Antibody variants against Drosophilinae dynein light chain roadblock

The target was dynein light chain roadblock from Drosophilinae: MSAEVEELLKRFQSMKNVTGIVVVDNDGIPIKTTLDYTLTLHYAALMQTVREKARQVVLDLDATNEFTFLRLRTEQNEVMLCPQEDYFIMVIQSPCD

The starting antibody Fv, with its heavy chain (HC) and light chain (LC) each numbered sequentially, was: VH: EVQLVESGGGLVQPGGSLKLSCAASGFTSRVIATNWVRQAPGKGLEWVARIFTLRDYEDTYYADSVKDRFTISRDDSKNTAYLQMNNLKTEDTAVYYCAREVFRGPVYYQYWGQGTLVTVSS VL: QTVVTQEPSLTVSPGGTVTLTCGSSTGAVTTGYLPNWVQQKPGQAPRGLIGSTSYRISGTPARFSGSLLGGKAALTLSGVQPEDEAEYYCLLAYSDLDVFGGGTKLTVL

Backbone model:
Amino acid sequence: MSAEVEELLKRFQSMKNVTGIVVVDNDGIPIKTTLDYTLTLHYAALMQTVREKARQVVLDLDATNEFTFLRLRTEQNEVMLCPQEDYFIMVIQSPCD
Amino acid sequence: EVQLVESGGGLVQPGGSLKLSCAASGFTSRVIATNWVRQAPGKGLEWVARIFTLRDYEDTYYADSVKDRFTISRDDSKNTAYLQMNNLKTEDTAVYYCAREVFRGPVYYQYWGQGTLVTVSS
Amino acid sequence: QTVVTQEPSLTVSPGGTVTLTCGSSTGAVTTGYLPNWVQQKPGQAPRGLIGSTSYRISGTPARFSGSLLGGKAALTLSGVQPEDEAEYYCLLAYSDLDVFGGGTKLTVL
């Protein structure tokens, strides 16, 4: 468990422009983070509703489909949501060059 | 039904050491951190230290007043947190509470122990 | 130097309404500071009332509400009861650290 998550974290942390990674379980509780305490909780709390709504949209459009990836781009950063079987990975990146 | 019990307080001379324990019973999920909070006689509350209870990740944080003298730690098999206090000073005299934070989107200090008294005096 | 500032004392009549405030020396208080409110009665352990600005912790009476008001965190008690006489601490998160305010002694007369 930790080995798979640790390997994914190492891969994401080596990517260009990654400024943070948060891993949450299916109940939305943070289980691993590269961010400080308040930022971790902030992203975990705010992205709960985004994750649920994204899943709902995918299923409402086609009940046989699955939500596999979401990228939210803002003026300051991008947040990627990557569902896995037992957890969700959130990756925060600065804007690409 | 969920209880936190602190222990290990007592009388110690300046420069001495003490180790406090915070044993938890009845806890299951959503606890994300354990904190120590102290209160000097007749004074307000002061946050001392935090340890995350994340499964394979352990971060610790300290108030400036205790940094490099105090060490927070945990033993998950005993559902217990510890505060190792070294080089104690008279201003460390206080009741020490442990408190646990719960996350449900909102985050809050839900669980508090009854405290253990530490007296640092010649 | 980070300082969290609260009124040292406030007085309210039973049934009245009072608002306690919590300011930060670093600027306006936002939800990112995760304001918490903690009650302590004489001789007792602290008890959490409010977290994350406005979330009422289980067991907190409905007369307690949390908000942001004028760049500060605020705890409002509507319909104050005699048992609400206590000291109230605000707690703000600064990145990885928490800082308590000095506390407000609420007297119910």

All structures and effects on binding were computed rather than measured, and are at best reasonable guesses.

The first mutant, LC p.Asp96Tyr, was predicted to diminish binding greatly. In CDR-L3, LC Asp96 had rested against target Asp36 despite their like charges and hydrogen-bonded to the backbone of target Tyr37. With tyrosine, the antibody could not be placed reliably. Losing that bond or adding a bulky ring may have outweighed any relief from repulsion.

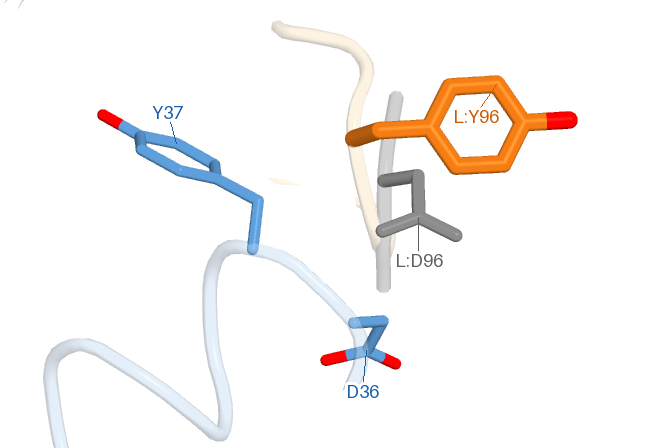
LC p.Asp96Tyr beside target Asp36 and Tyr37, with the old side chain gray, the new one orange and target residues blue. Here and below, any dashes link polar atoms that lie close in one sampled model; only those that persist from model to model count as bonds in the text.

With HC p.Arg50Val / LC p.Gly32Thr / LC p.Asp96Val, predicted binding was much weaker than for the starting design, still the reference. HC Arg50 in CDR-H2 had leaned on target Tyr37, while LC Gly32 in CDR-L1 only grazed target Thr38 and His42. No dependable complex emerged, possibly because two partners of target Tyr37, HC Arg50 and LC Asp96, were removed together.

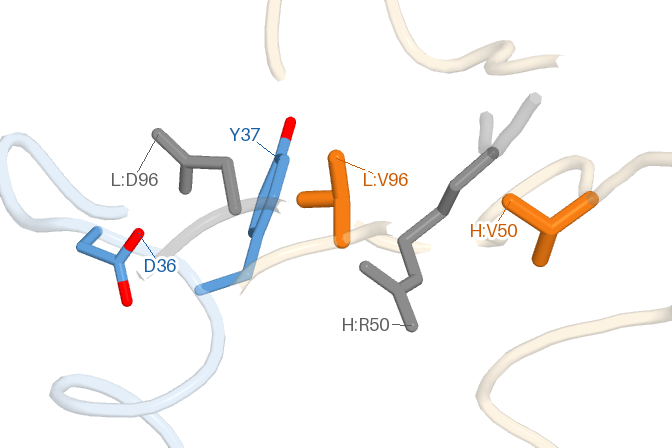
LC p.Asp96Val and HC p.Arg50Val with target Asp36 and Tyr37.

The combination HC p.Asp56Thr / HC p.Phe103Asn / LC p.Ser95Asp was predicted to diminish binding sharply. HC Phe103 in CDR-H3 had covered target Gly28, Ile29, Pro30, Leu41, Ala44 and Ala45, and LC Ser95 had hydrogen-bonded to target Asp36; HC Asp56 was peripheral. The new arrangement was uncertain, but a polar amide on a nonpolar patch and another acid near target Asp36 were both plausible liabilities.

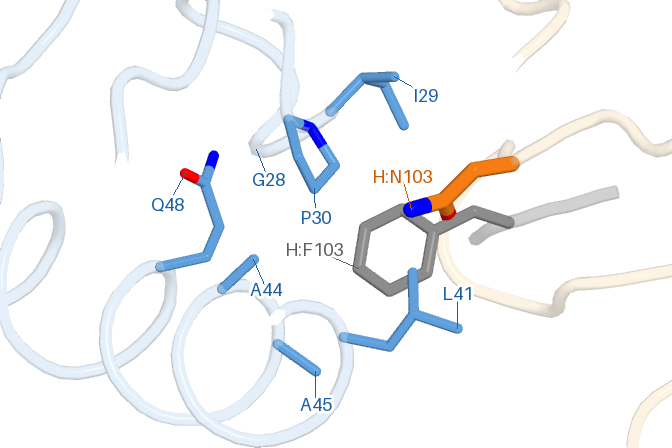
HC p.Phe103Asn among target Gly28, Ile29, Pro30, Leu41, Ala44 and Ala45.

HC p.Arg55Thr left predicted binding about the same and was not kept. This CDR-H2 arginine had only brushed target Ile31, and threonine made no lasting contact, so there seemed little to lose.

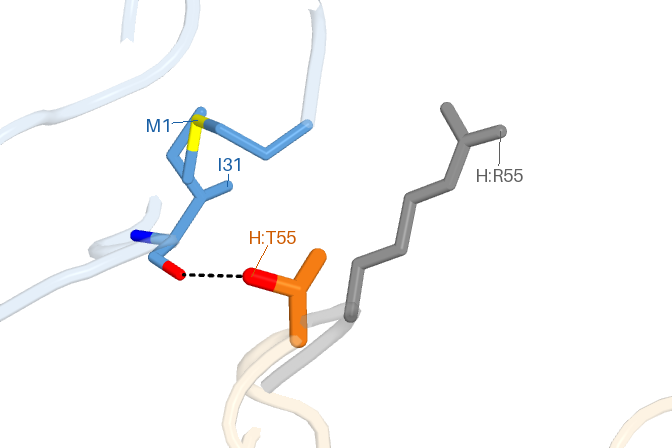
HC p.Arg55Thr near target Met1 and Ile31.

For HC p.Asp56Glu, predicted binding was essentially unchanged. The longer acid settled against target Met1 and Lys32, which aspartate had scarcely reached, but the extra contact brought no evident benefit and the reference stood.

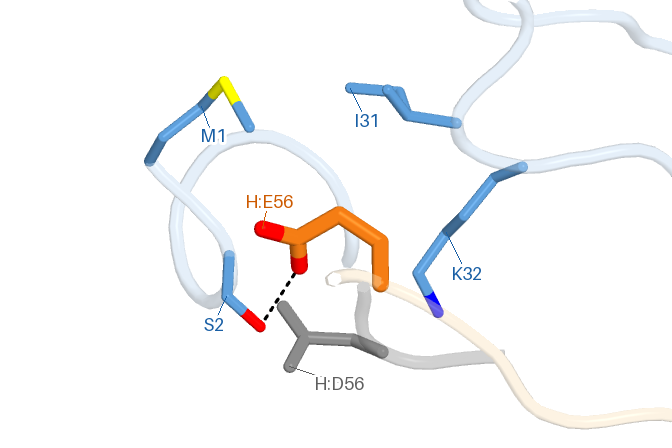
HC p.Asp56Glu with target Met1, Ser2, Ile31 and Lys32.

The CDR-H2 mutant HC p.Phe52Leu / HC p.Tyr57Ser was predicted to boost binding and became the reference. Leucine preserved the contact with target Tyr37, whereas serine gave up the one with target Thr33. Elsewhere, LC Leu34 gained packing against target Leu41, LC Ala93 met target Thr38, and LC Ser95 formed a backbone-to-backbone hydrogen bond with that threonine. Smaller side chains may have let the light chain sit closer, though neither replacement was tested alone.

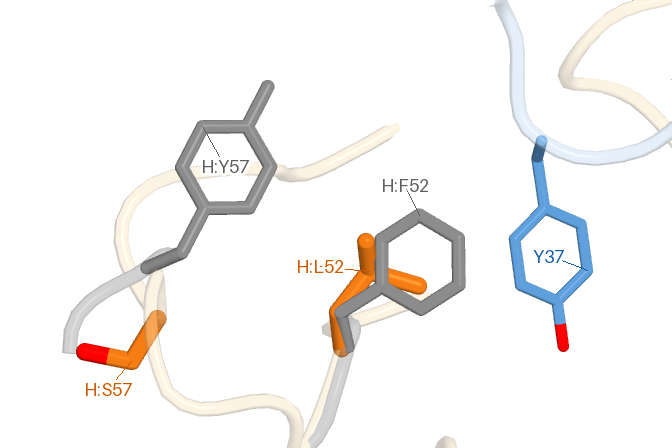
HC p.Phe52Leu / HC p.Tyr57Ser with target Tyr37, the old binder overlaid on the new pose.

LC p.Ala93Tyr made predicted binding stronger and was carried forward. Alanine at this CDR-L3 position had contacted only target Thr38, while tyrosine also reached target Tyr37. The ring probably filled space beside the target helix that a methyl group had left open.

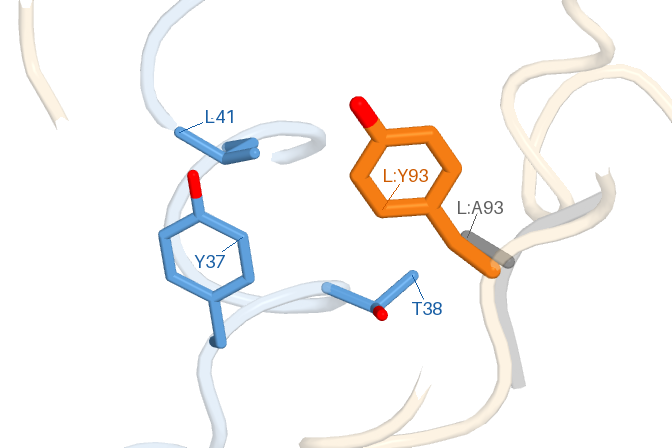
LC p.Ala93Tyr with target Tyr37, Thr38 and Leu41.

Together, HC p.Arg55Leu / LC p.Tyr94Leu / LC p.Asp96Glu were predicted to boost binding, and all three entered the reference. HC Leu55 stayed clear of the target, and LC Leu94, like the tyrosine before it, just skimmed target Thr38. LC Glu96 lost the hydrogen bond to target Tyr37 but still lay against target Asp36, now without the close approach of like charges. Its extra length may have eased repulsion, although its share of the gain could not be separated.

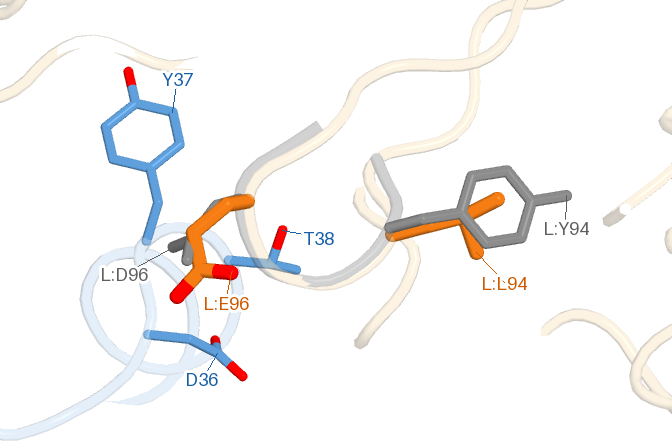
LC p.Tyr94Leu / LC p.Asp96Glu with target Asp36, Tyr37 and Thr38.

For HC p.Glu101Met / HC p.Phe103Leu / LC p.Leu94Thr, predicted binding was far weaker. HC Glu101 in CDR-H3 had both packed against and hydrogen-bonded to target Tyr37, whereas LC Leu94 was marginal. The mutant gave no trustworthy structure. Methionine would be a poor hydrogen-bond partner, and leucine might cover less of the nonpolar patch than HC Phe103 had.

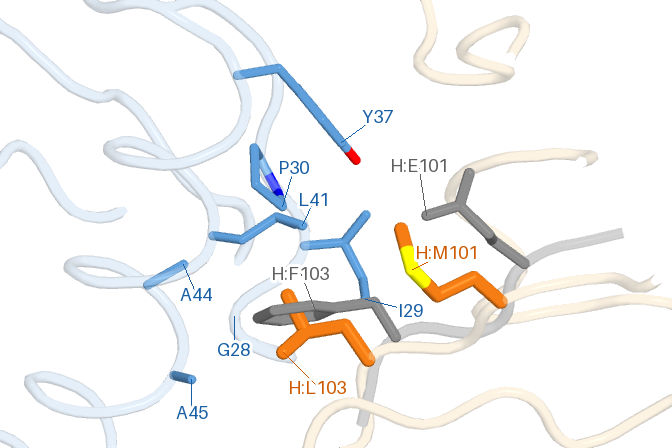
HC p.Glu101Met / HC p.Phe103Leu with target Gly28 to Pro30, Tyr37, Leu41, Ala44 and Ala45.

LC p.Leu34Phe / LC p.Tyr93Ile was predicted to diminish binding. Phenylalanine kept the CDR-L1 leucine's contacts with target Thr38, Leu41 and His42. Isoleucine, however, hardly reached target Tyr37 and Thr38, where tyrosine had engaged both and Leu41 too. LC Ser95 rearranged its hydrogen bonds to target Thr38, and LC Glu96 left target Asp36. Loss of the tyrosine ring seemed the likelier cause.

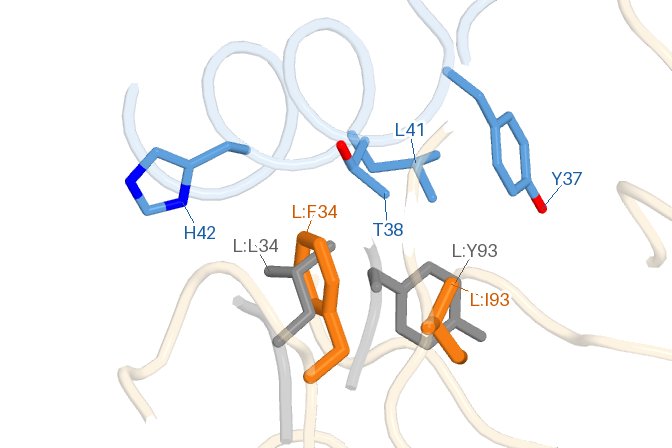
LC p.Leu34Phe / LC p.Tyr93Ile with target Tyr37, Thr38, Leu41 and His42.

The pair LC p.Tyr93Ile / LC p.Glu96Asp gave much weaker predicted binding. Isoleucine again made only glancing contact, and the shorter acid no longer held against target Asp36. LC Leu34 lost target Leu41 and His42, and LC Ser95 lost its backbone-to-backbone bond with target Thr38. New contacts from LC Ser95 and HC Asp56 apparently could not compensate.

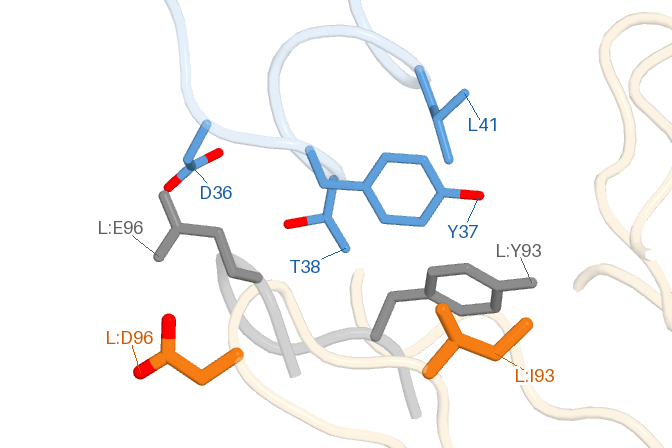
LC p.Tyr93Ile / LC p.Glu96Asp with target Asp36, Tyr37, Thr38 and Leu41.

HC p.Leu52Ile / LC p.Tyr93Asp was predicted to diminish binding severely. HC Ile52 still met target Tyr37, but LC Asp93 traded the ring's broad packing for a hydrogen bond to target Thr38. HC Glu101 also lost its hold on target Tyr37, and LC Leu34 its contact with target Thr38. A small charged group seemed a poor substitute for the ring.

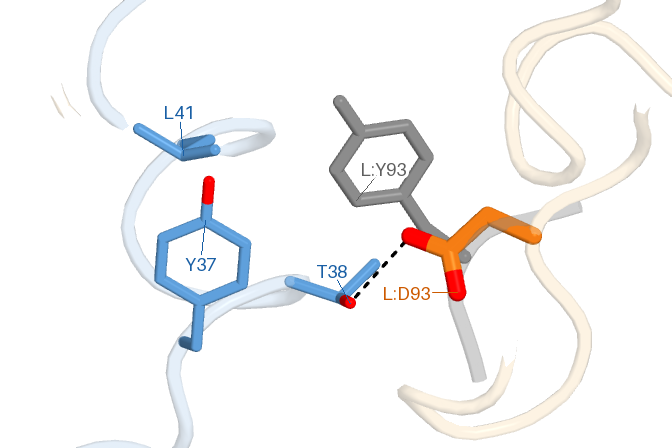
LC p.Tyr93Asp with target Tyr37, Thr38 and Leu41.

With HC p.Phe103Ile / LC p.Glu96Phe, predicted binding was far weaker, and no reliable placement was found. One replacement took the aromatic ring off the target's nonpolar patch, and the other put a ring where glutamate had met target Asp36. Either could have been responsible.

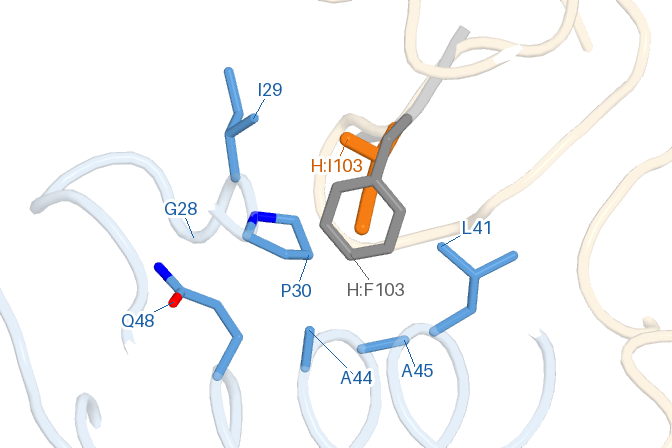
HC p.Phe103Ile among target Gly28, Ile29, Pro30, Leu41, Ala44 and Ala45.

The mutant HC p.Leu55Lys / HC p.Asp56Phe / LC p.Tyr93Ile had weaker predicted binding. HC Lys55 reached target Ile31, and HC Phe56 spread over target Met1, Ser2, Val5 and Ile31, adding a backbone hydrogen bond to the last. Yet LC Ile93 retained only target Tyr37, LC Leu34 lost target Leu41 and His42, and LC Ser95 shifted its bonding. Gains at the edge apparently did not repay losses along the helix.

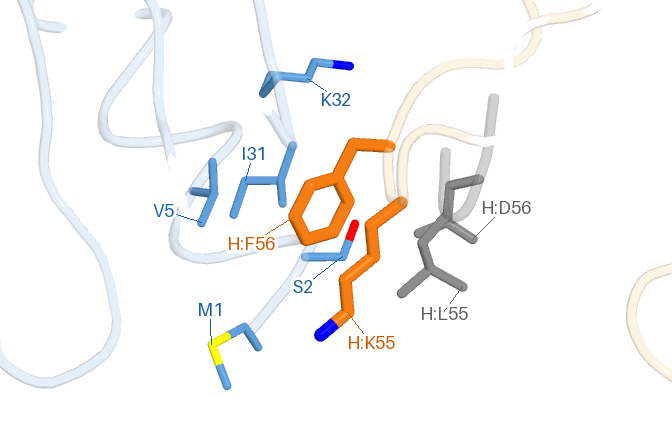
HC p.Leu55Lys / HC p.Asp56Phe with target Met1, Ser2, Val5, Ile31 and Lys32.

HC p.Leu55Asp made no appreciable difference to predicted binding, and the reference kept its leucine. Neither residue engaged the target consistently, which probably explained why even an acid was tolerated.

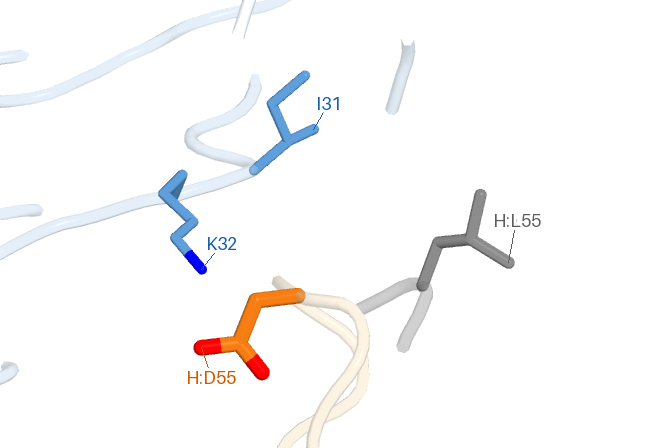
HC p.Leu55Asp near target Ile31 and Lys32, the old binder overlaid on the new pose.

On its own, LC p.Leu34Asn was predicted to diminish binding drastically. Leucine had nestled against target Thr38, Leu41 and His42, and with asparagine the complex could not be modelled with confidence. Because the two side chains are similar in size, nonpolar character was probably what mattered.

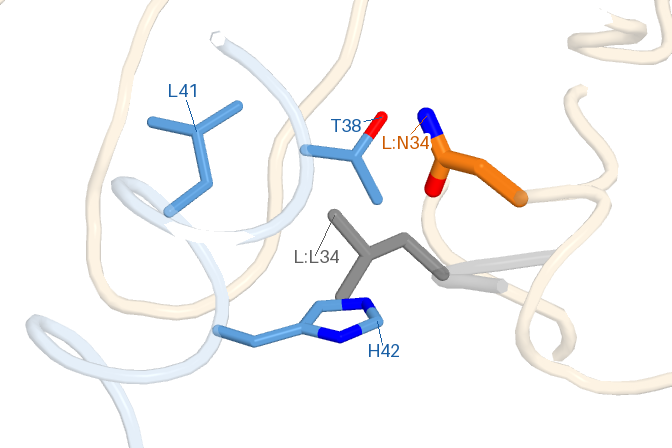
LC p.Leu34Asn with target Thr38, Leu41 and His42.

HC p.Arg104Lys / LC p.Leu94Ile made predicted binding much weaker. Faint contacts from HC Arg104 in CDR-H3 to target Gln48 and from LC Leu94 to target Thr38 disappeared. So did the packing of HC Glu101 against target Tyr37 and of LC Leu34 against target Leu41 and His42. The replaced residues' own contacts did not explain so large an effect.

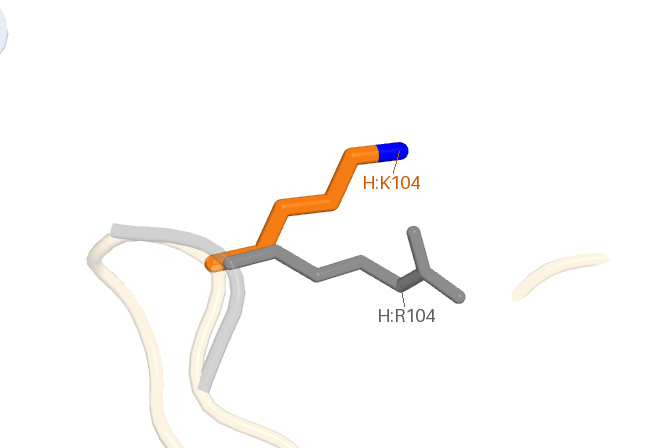
HC p.Arg104Lys, with no target residue near enough to be drawn.

The best design overall carried HC p.Phe52Leu / HC p.Arg55Leu / HC p.Tyr57Ser / LC p.Ala93Tyr / LC p.Tyr94Leu / LC p.Asp96Glu. Its predicted binding was far stronger than that of the start, and its interface was modelled with moderate confidence.

Its sequence was: VH: EVQLVESGGGLVQPGGSLKLSCAASGFTSRVIATNWVRQAPGKGLEWVARILTLLDSEDTYYADSVKDRFTISRDDSKNTAYLQMNNLKTEDTAVYYCAREVFRGPVYYQYWGQGTLVTVSS VL: QTVVTQEPSLTVSPGGTVTLTCGSSTGAVTTGYLPNWVQQKPGQAPRGLIGSTSYRISGTPARFSGSLLGGKAALTLSGVQPEDEAEYYCLLYLSELDVFGGGTKLTVL

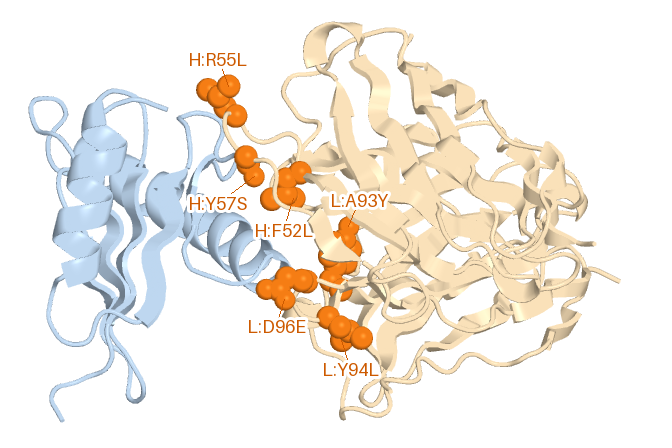
The whole final complex, with the target pale blue, the binder pale orange and side chains that differ from the start as orange spheres.

The predictions favored a binder that enclosed target Tyr37, Thr38 and Leu41. HC Ile32, HC Arg50, HC Leu52 and the hydrogen-bonding HC Glu101 surrounded target Tyr37, while HC Val107 met target Leu41. Single replacements supported a large aromatic residue, tyrosine, at LC 93 and a nonpolar one at LC 34. Combined replacements pointed less firmly to phenylalanine at HC 103 for the nonpolar patch, smaller residues at HC 52 and HC 57, serine at LC 95 to bond with target Asp36 and Thr38, and glutamate at LC 96.

The predictions disfavored asparagine at LC 34 and tyrosine at LC 96, as well as every combination that removed the ring of LC Tyr93 or HC Phe103 or put a nonpolar residue at LC 96. Even conservative changes at HC 104 and LC 94 were costly together. HC 55 tolerated varied chemistry, and extra contact from HC 56 near the target's N-terminus offered no clear advantage.